A minibinder against an HTH asnC-type domain-containing protein

The starting design was a 93-residue minibinder that sat with one helix and one strand against an HTH asnC-type domain-containing protein from Alphaproteobacteria. All structures and binding effects described here were computed, and none was measured.

Target sequence, possibly one domain of the protein: MELADRIGLSPTPCGRRVKRLEDEGVILGYAARIDPAALGQNISVLVSVRLARHGPEGTDQFLATIADRPEVTECLLVTGNIDFMLRVWVSDIEALGTFIRDVLQSIPAVAETTTMVILKQGAR

Starting design: SSIRERIEENLAKIEELKEEIEEAMEAGEDPSELLEEFHLLLLEVIFDFQEEFGEELDEDVVLSIPDGYSNPAEPLENMTEIYEFLKERVENQ

Here is the predicted structure of the unmutated complex.
Amino acid sequence: MELADRIGLSPTPCGRRVKRLEDEGVILGYAARIDPAALGQNISVLVSVRLARHGPEGTDQFLATIADRPEVTECLLVTGNIDFMLRVWVSDIEALGTFIRDVLQSIPAVAETTTMVILKQGAR
Amino acid sequence: SSIRERIEENLAKIEELKEEIEEAMEAGEDPSELLEEFHLLLLEVIFDFQEEFGEELDEDVVLSIPDGYSNPAEPLENMTEIYEFLKERVENQ
Repeated sequence: MELADRIGLSPTPCGRRVKRLEDEGVILGYAARIDPAALGQNISVLVSVRLARHGPEGTDQFLATIADRPEVTECLLVTGNIDFMLRVWVSDIEALGTFIRDVLQSIPAVAETTTMVILKQGAR
Repeated sequence: SSIRERIEENLAKIEELKEEIEEAMEAGEDPSELLEEFHLLLLEVIFDFQEEFGEELDEDVVLSIPDGYSNPAEPLENMTEIYEFLKERVENQ
């Protein structure tokens, strides 16, 4: 209904087209993209994480803990010398330090973390 | 700008901290609290630098800071390299 009002189509034909796309799996869902800075999350870092133990138990423990943290907007399981790459947003440096010490480094499976600050990324 | 002034003040504090850390290590004392202070001040400078000068950099730059230490000499060296990078850029602006 709301989409039809914005573009002037009758509600019935527009509604059937959107529903068909959803049923066919072409539209997977709807979401707003929000700039974290607008919510007071002014600092963004990447944090690499290495676990002390290899295997699904340590991975599951880590992921369960991170799943509850709104500061973490991305968590990538990677290959190589580290196990995860996180994107972390916080309000200020004190909050970053607290998150690293009290959330990440308090997880028993975590052996090491490294904070990475991107000063400049890619040409535009 | 006031951000540039804050950067310069914190770089001066880092220089003093660096000397204190080196003296503590030579004396066989535990530098852990001083290294933590260096780490936090360095992060403040990094983010202030990103805000004030990030767009003026000629190349992509990523600064990596280990969040813990088992050997204090290694993080001191890594953080000092970052400090020198930032100090030089601020002086040349």

The binder's strand paired with a target strand, with Val61, Leu63 and Ile65 making backbone hydrogen bonds along the stretch from target Thr115 to Lys120. Just past it, binder Asp67 lay against target Ile100 and hydrogen-bonded to Thr113, Thr114 and Thr115. The binder's second helix covered a hydrophobic surface that included target Ile43, Val45, Ile93, Val117 and Leu119, with binder Phe47 touching the first four. Each round edited the best design so far, called the reference, and was judged against it.

Round 1. Ile65Leu gave weaker predicted binding than the reference. Ile65, in the binder's strand, had made a backbone hydrogen bond with target Thr115, and the variant could not be placed reliably. Leucine offers the same backbone, so that bond does not explain the loss, though beta-branched residues such as isoleucine generally suit strands better.

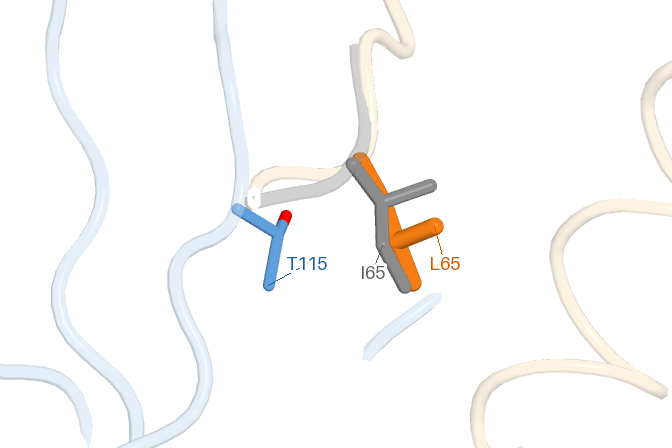
Ile65Leu beside target Thr115, with the old side chain in gray, the new one in orange and the target in blue. Only one of the repeated predictions is pictured each time, with dashes for its possible hydrogen bonds; the text goes by what most predictions agree on, which may be fewer bonds.

Round 2. Of the reference and the variant with Glu44Asp and Asp60His, the better predicted binder was the reference. Glu44 on the second helix had rested against target Ile93, and loop residue Asp60 had hydrogen-bonded to the backbone of target Gly122. The variant's position was uncertain, and either the shorter side chain at 44 or the imidazole at 60 could have been responsible.

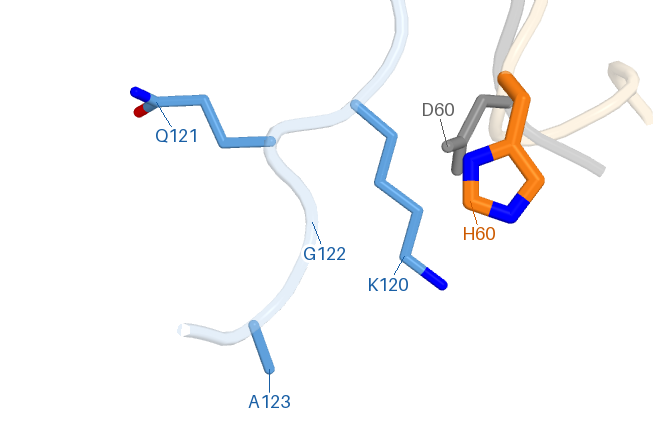
Asp60His with target Lys120, Gln121, Gly122 and Ala123.

Round 3. Carrying Val62Thr, the binder was predicted to bind far worse than the reference. Strand residue Val62 had lain against target Ile118, and with threonine no dependable complex emerged. The two side chains have nearly the same shape, which suggests that the cost came from putting a hydroxyl in place of a methyl beside a hydrophobic partner.

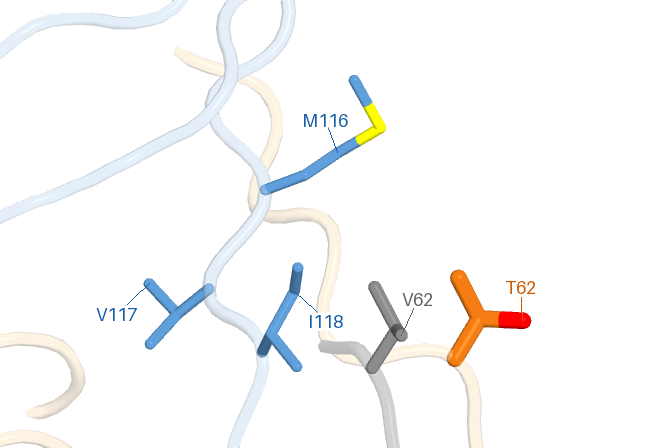
Val62Thr laid onto the earlier design's pose, with target Met116, Val117 and Ile118.

Round 4. With Val61Ile and Gly68Ser, the computed affinity rose above that of the reference. In the strand, Ile61 kept valine's packing and backbone bond with target Leu119 but lost the backbone bond with Lys120, while binder Val62 gained contact with target Met116. In the loop, Gly68 had grazed target Gln105, and Ser68 grazed Thr113 as well. Better packing along the strand may have helped, but neither edit was tested alone. Both were carried into the new reference.

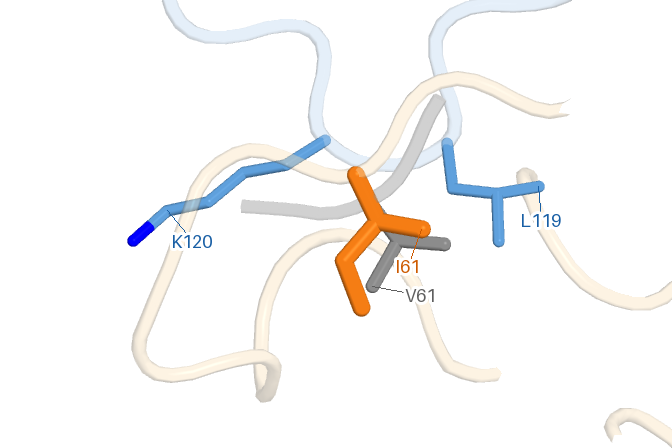
Val61Ile with target Leu119 and Lys120.

Round 5. The variant with Leu40Phe, Ser64Ala and Asp67Phe was expected to bind the target far worse. Binder Leu40 had only brushed target Ile93, and Ser64 the target strand, whereas Asp67 had held several hydrogen bonds to target Thr113 and Thr115. A phenyl ring cannot replace a carboxylate's bonds, making Asp67Phe the likeliest cause, although the edits came together and left no trustworthy structure to inspect.

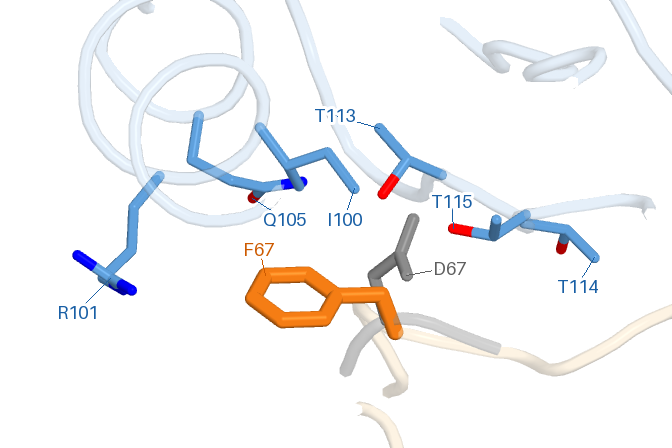
Asp67Phe with target Ile100, Arg101, Gln105 and Thr113 to Thr115.

Round 6. According to the model, Leu43Gly, Glu44Lys and Glu59Ala together likely diminished binding by a wide margin. Binder Leu43 and Glu44 had both leaned on target Ile93, while Glu59 had scarcely reached target Lys120. The variant found no clear seat. Glycine removes a hydrophobic side chain and tends to loosen a helix, a plausible cause, but the charge changes may also have counted.

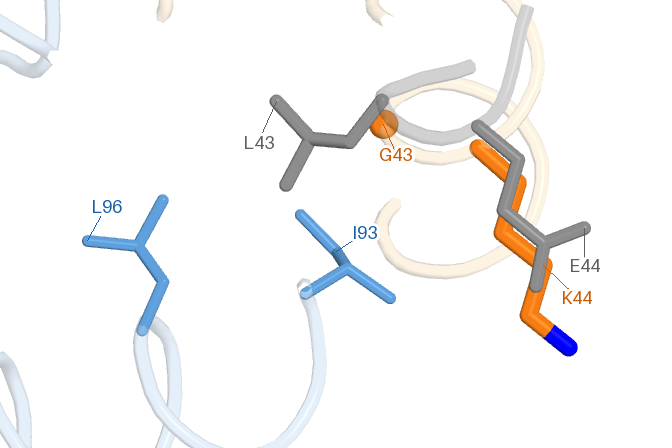
Glu44Lys and Leu43Gly with target Ile93 and Leu96.

Round 7. Against the reference, Leu63Arg was far weaker in predicted binding. Leu63, in the middle of the binder's strand, had paired its backbone with target Val117 and set its side chain against Leu119. The arginine variant had no well-defined bound position, probably because a long, charged side chain is poorly accommodated among these hydrophobic residues.

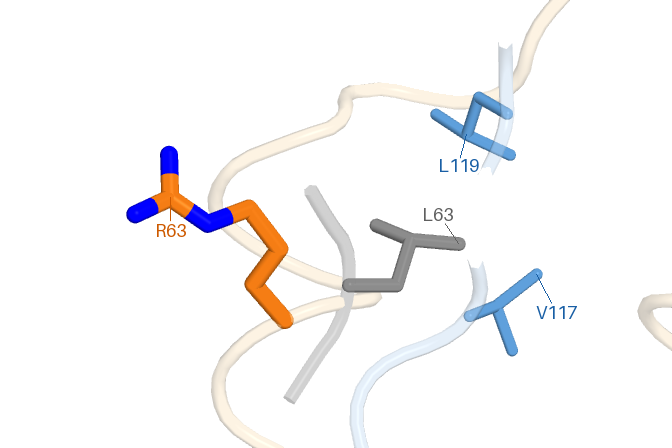
Leu63Arg with target Val117 and Leu119.

Round 8. Between the reference and the variant with Glu59Asp, Ile61Leu and Asp67Glu, the prediction strongly favored the reference. Asp59 lost the faint contact with target Lys120. Leu61 hardly met target Leu119 and lost its backbone bond there, while Glu67 kept most of aspartate's contacts except the bond to the backbone of target Thr115. Binder Leu43, Phe49 and Leu57 also lost contacts. Binder Glu36 gained a salt bridge to target Arg101 and Leu40 reached target Ile93, but the loosening around target Leu119 may have outweighed both.

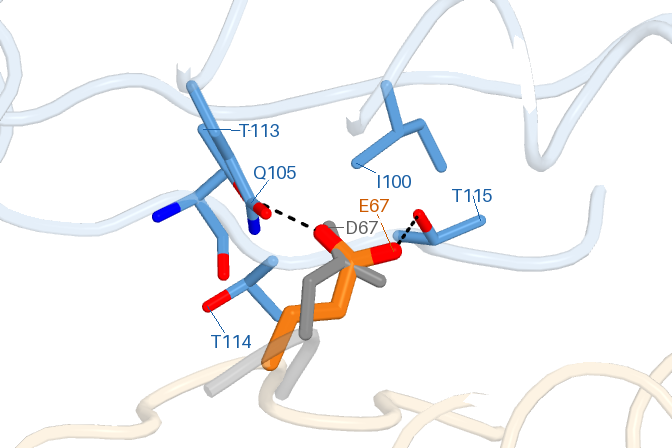
Asp67Glu with target Ile100, Gln105 and Thr113 to Thr115.

Round 9. Carrying Glu44Trp, the binder was modelled to bind much like the reference. Tryptophan lay on target Ile93 as glutamate had, binder Leu43 gained contact with target Leu96, and the backbone of Asp67 bonded to target Gln105. These additions brought no clear benefit, so position 44 seemed to tolerate bulk without rewarding it. The edit was not kept.

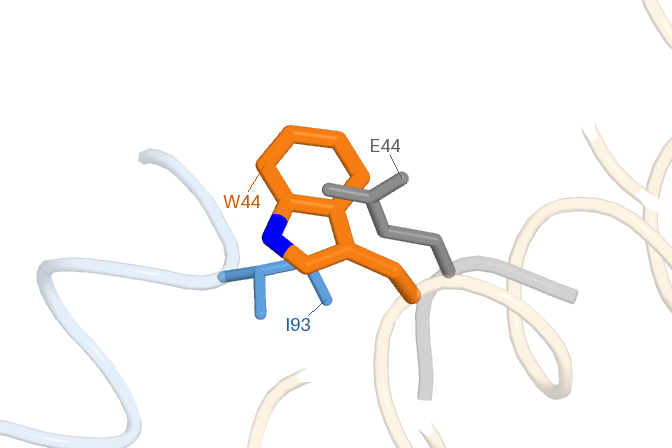
Glu44Trp with target Ile93.

Round 10. With Phe47Trp, Glu59Trp and Asp67Tyr, the predicted affinity sank far below that of the reference. The variant could not be positioned with any certainty. Tryptophan may have been too large where Phe47 had fitted against target Ile43, Val45, Ile93 and Val117, and tyrosine may have disrupted the bonds from Asp67 to the target threonines. Binder Glu59 had little contact to lose.

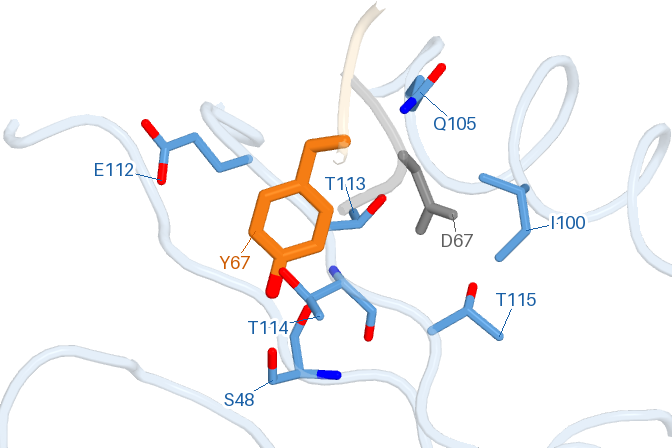
Asp67Tyr laid onto the earlier design's pose, with target Ser48, Ile100, Gln105 and Glu112 to Thr115.

Round 11. The variant with Gln50Trp and Asp67Phe was computed to bind the target far worse. Gln50 on the second helix had hydrogen-bonded to the backbone of target Ile118 and touched Leu119, and Asp67 had bonded to target Thr113 and Thr115. With aromatic rings at both positions, no reliable complex formed. The echo of round 5 pointed toward Asp67Phe without clearing Gln50Trp.

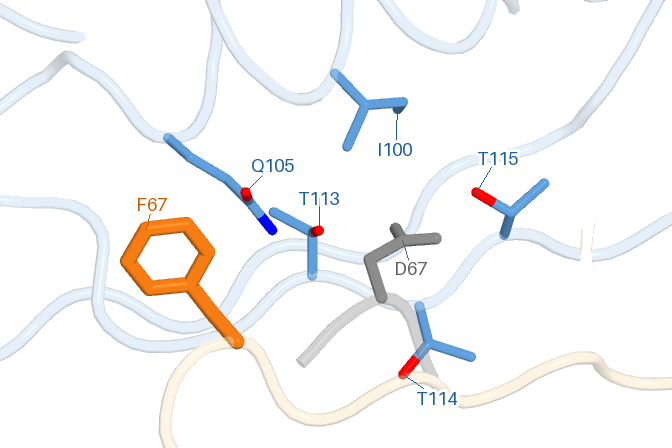
Asp67Phe laid onto the earlier design's pose, with target Ile100, Gln105 and Thr113 to Thr115.

Round 12. By the model's account, Glu36Leu, Glu44Ser and Ile65Gln likely reduced binding greatly. Binder Glu36 had skimmed target Arg101, Glu44 had touched target Ile93, and Ile65 had paired with target Thr115. The new contacts could not be established. Glutamine, like leucine in round 1, lacks beta-branching, but the two helix edits may have shared the blame.

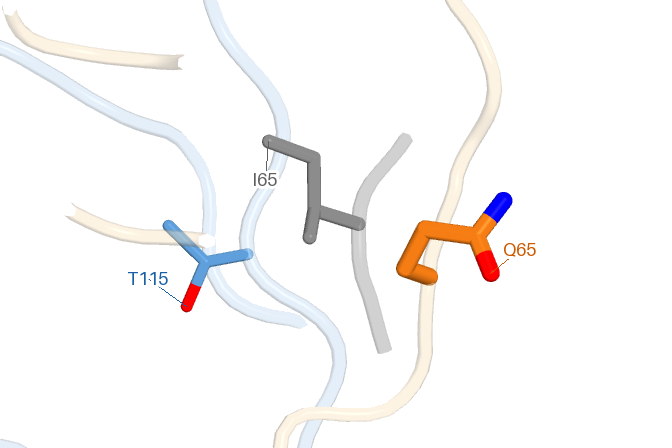
Ile65Gln with target Thr115.

Round 13. Ile46Phe with Asp60Ser gave much weaker predicted binding than the reference. Ile46 on the second helix had sat against target Val117, while Asp60 by then only brushed target Lys120. The variant's placement was unresolved. A rigid ring may have crowded the place where the helix met the target strand, though the serine's effect could not be separated.

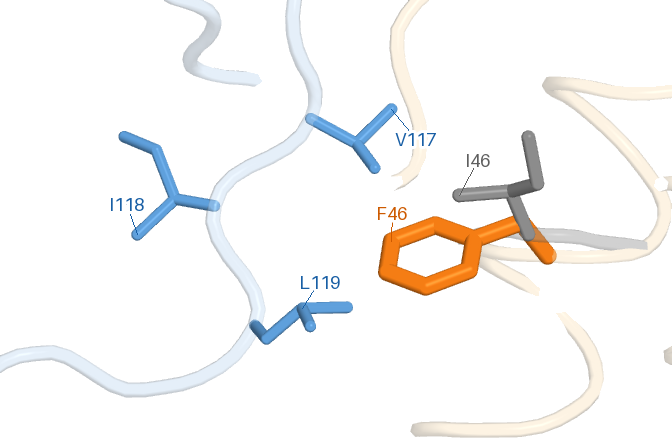
Ile46Phe with target Val117, Ile118 and Leu119.

Round 14. Of the reference and the Asp60Gln variant, the better predicted binder was the variant. Aspartate had barely reached target Lys120 from the loop, whereas glutamine lay against Ile118 and Lys120 and hydrogen-bonded to the Lys120 backbone. The longer, neutral side chain apparently suited a site offering both nonpolar surface and backbone partners. This variant became the reference.

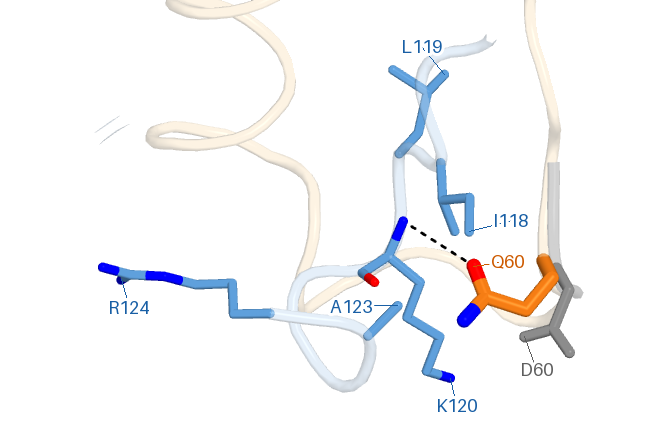
Asp60Gln with target Ile118, Leu119, Lys120, Ala123 and Arg124.

Round 15. Carrying Leu43Phe, the binder was expected to bind about as well as the reference. Leucine had touched target Ile93, and the ring extended from the helix to target Leu96 and Thr115 as well. Binder Asp67, however, lost a bond it made in the reference to the backbone of target Thr114. The changes may have offset each other, and the reference stayed.

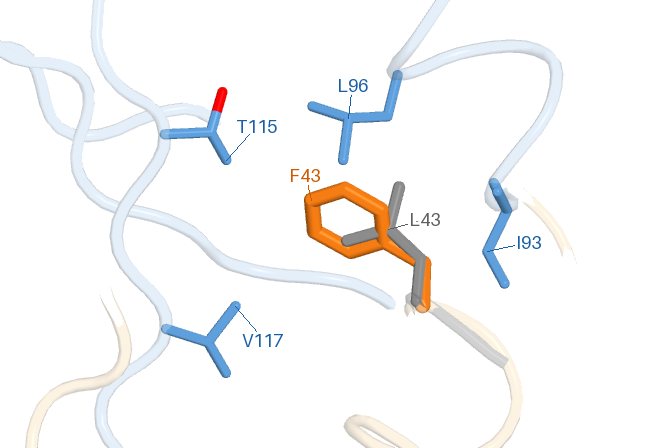
Leu43Phe with target Ile93, Leu96, Thr115 and Val117.

Round 16. The Ile65Val variant's predicted affinity stayed about level with the reference. Valine kept the backbone bond with target Thr115. Binder Glu36 gained a salt bridge to target Arg101, Asp67 traded a bond to target Thr114 for one to Gln105, and Glu44 left target Ile93. Set beside leucine and glutamine, valine suggested that beta-branching mattered more than size here. The reference was unchanged.

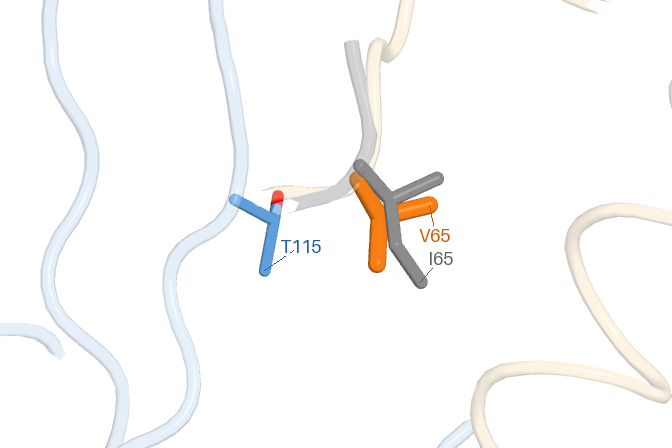
Ile65Val with target Thr115.

Round 17. The variant with Phe47Asp, Ile65Arg and Asp67Tyr was predicted to bind the target far worse. No credible bound arrangement was found, and each edit offered a possible reason. Aspartate brought a charge to the hydrophobic patch Phe47 had covered, arginine removed the beta-branching opposite target Thr115, and tyrosine replaced the carboxylate beside the target threonines.

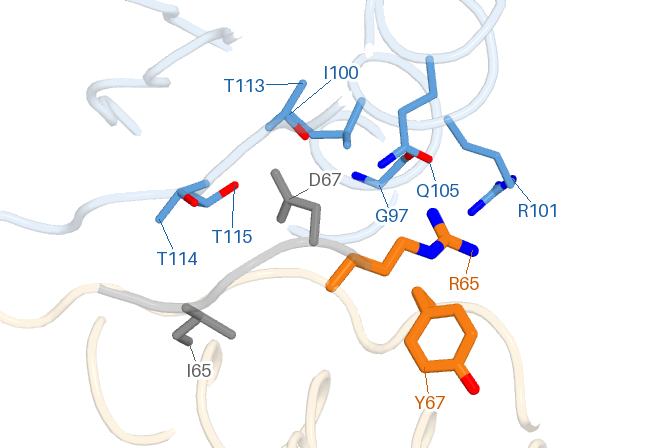
Asp67Tyr and Ile65Arg laid onto the earlier design's pose, with target Gly97, Ile100, Arg101, Gln105 and Thr113 to Thr115.

Round 18. In the model, Leu57Ile with Phe85Tyr likely diminished binding. Loop residue 57 still touched target Leu119 but lost its backbone hydrogen bond to Lys120, and binder Gln60 lost both its bond and its packing there. Position 85 on the third helix only grazed target Leu119 before and after. The losses suggested a shifted loop, though neither edit was isolated.

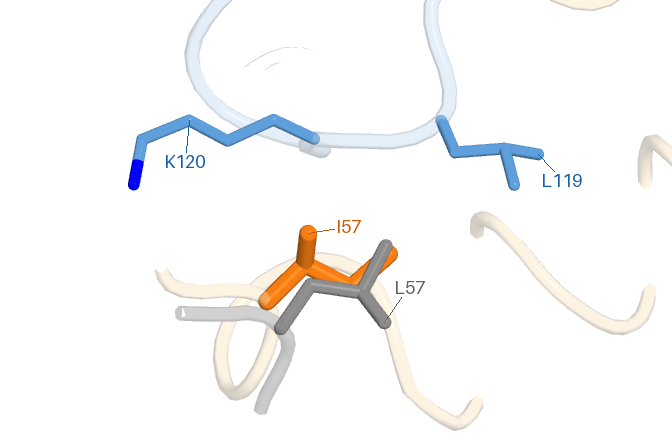
Leu57Ile with target Leu119 and Lys120.

Round 19. Leu43Phe, Gln50Gly and Ile65Val together gave stronger predicted binding than the reference. Phe43 reached target Leu96, Thr115 and Val117 in addition to Ile93, and Val65 kept the backbone bond with target Thr115. Gly50 gave up glutamine's bond to target Ile118 and its packing against Leu119 and Gln121. Binder Glu36, Glu55 and Asp67 gained contacts with target Arg101, Gln121 and Gln105 respectively, while Leu57 and Gln60 lost bonds to target Lys120 and Ile61 lost its packing against target Leu119. Leu43Phe and Ile65Val had each been neutral alone, so the gain could have come from Gln50Gly or from the combination, and the contacts did not settle which. All three edits were kept.

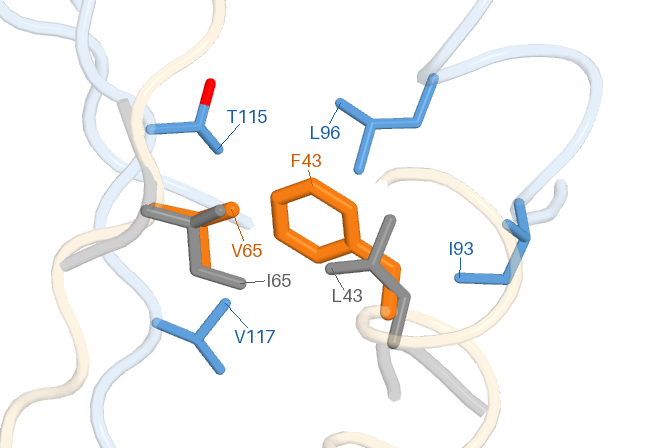
Leu43Phe and Ile65Val with target Ile93, Leu96, Thr115 and Val117.

The round 19 variant was the best design overall. It carried Leu43Phe, Gln50Gly, Asp60Gln, Val61Ile, Ile65Val and Gly68Ser, had a confidently modelled interface, and was predicted to bind far better than the start.

Final design: SSIRERIEENLAKIEELKEEIEEAMEAGEDPSELLEEFHLLLFEVIFDFGEEFGEELDEQIVLSVPDSYSNPAEPLENMTEIYEFLKERVENQ

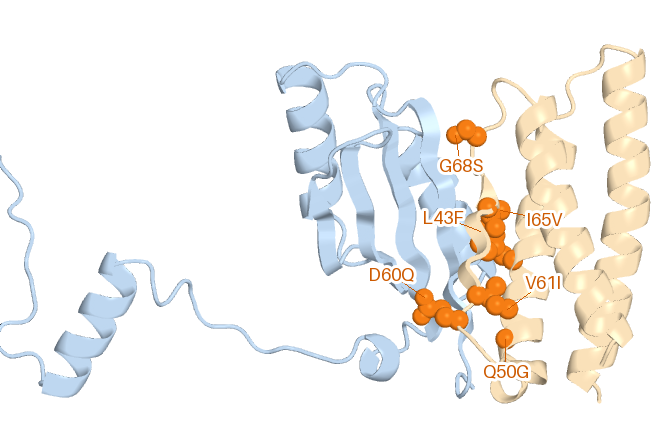
The whole final complex, with the target in pale blue, the binder in pale orange and the side chains that differ from the start as orange spheres.

The predictions favored a binder strand that paired through positions 61, 63 and 65 with target Leu119, Val117 and Thr115. Its preferred side chains were hydrophobic: isoleucine at 61, valine at 62, leucine at 63 and a beta-branched isoleucine or valine at 65. Threonine at 62, arginine at 63 and leucine at 65 each lowered predicted binding on their own. Ahead of the strand, glutamine was favored over aspartate at 60, and leucine remained at 57. After it, the best design held small polar residues, Asp67 and Ser68, against target Gln105 and the threonines. Every variant that replaced Asp67, even with glutamate, fared far worse in the predictions, although all carried other edits too.

On the binder's second helix, the predictions favored hydrophobic cover for target Ile93 and Val117, with phenylalanine or leucine at 43, isoleucine at 46 and phenylalanine at 47. Glycine at 43, a ring at 46, and tryptophan or aspartate at 47 looked best avoided, on evidence from combined edits only. There was more freedom at 44, which accepted tryptophan, and at 50, where the best design had no side chain at all.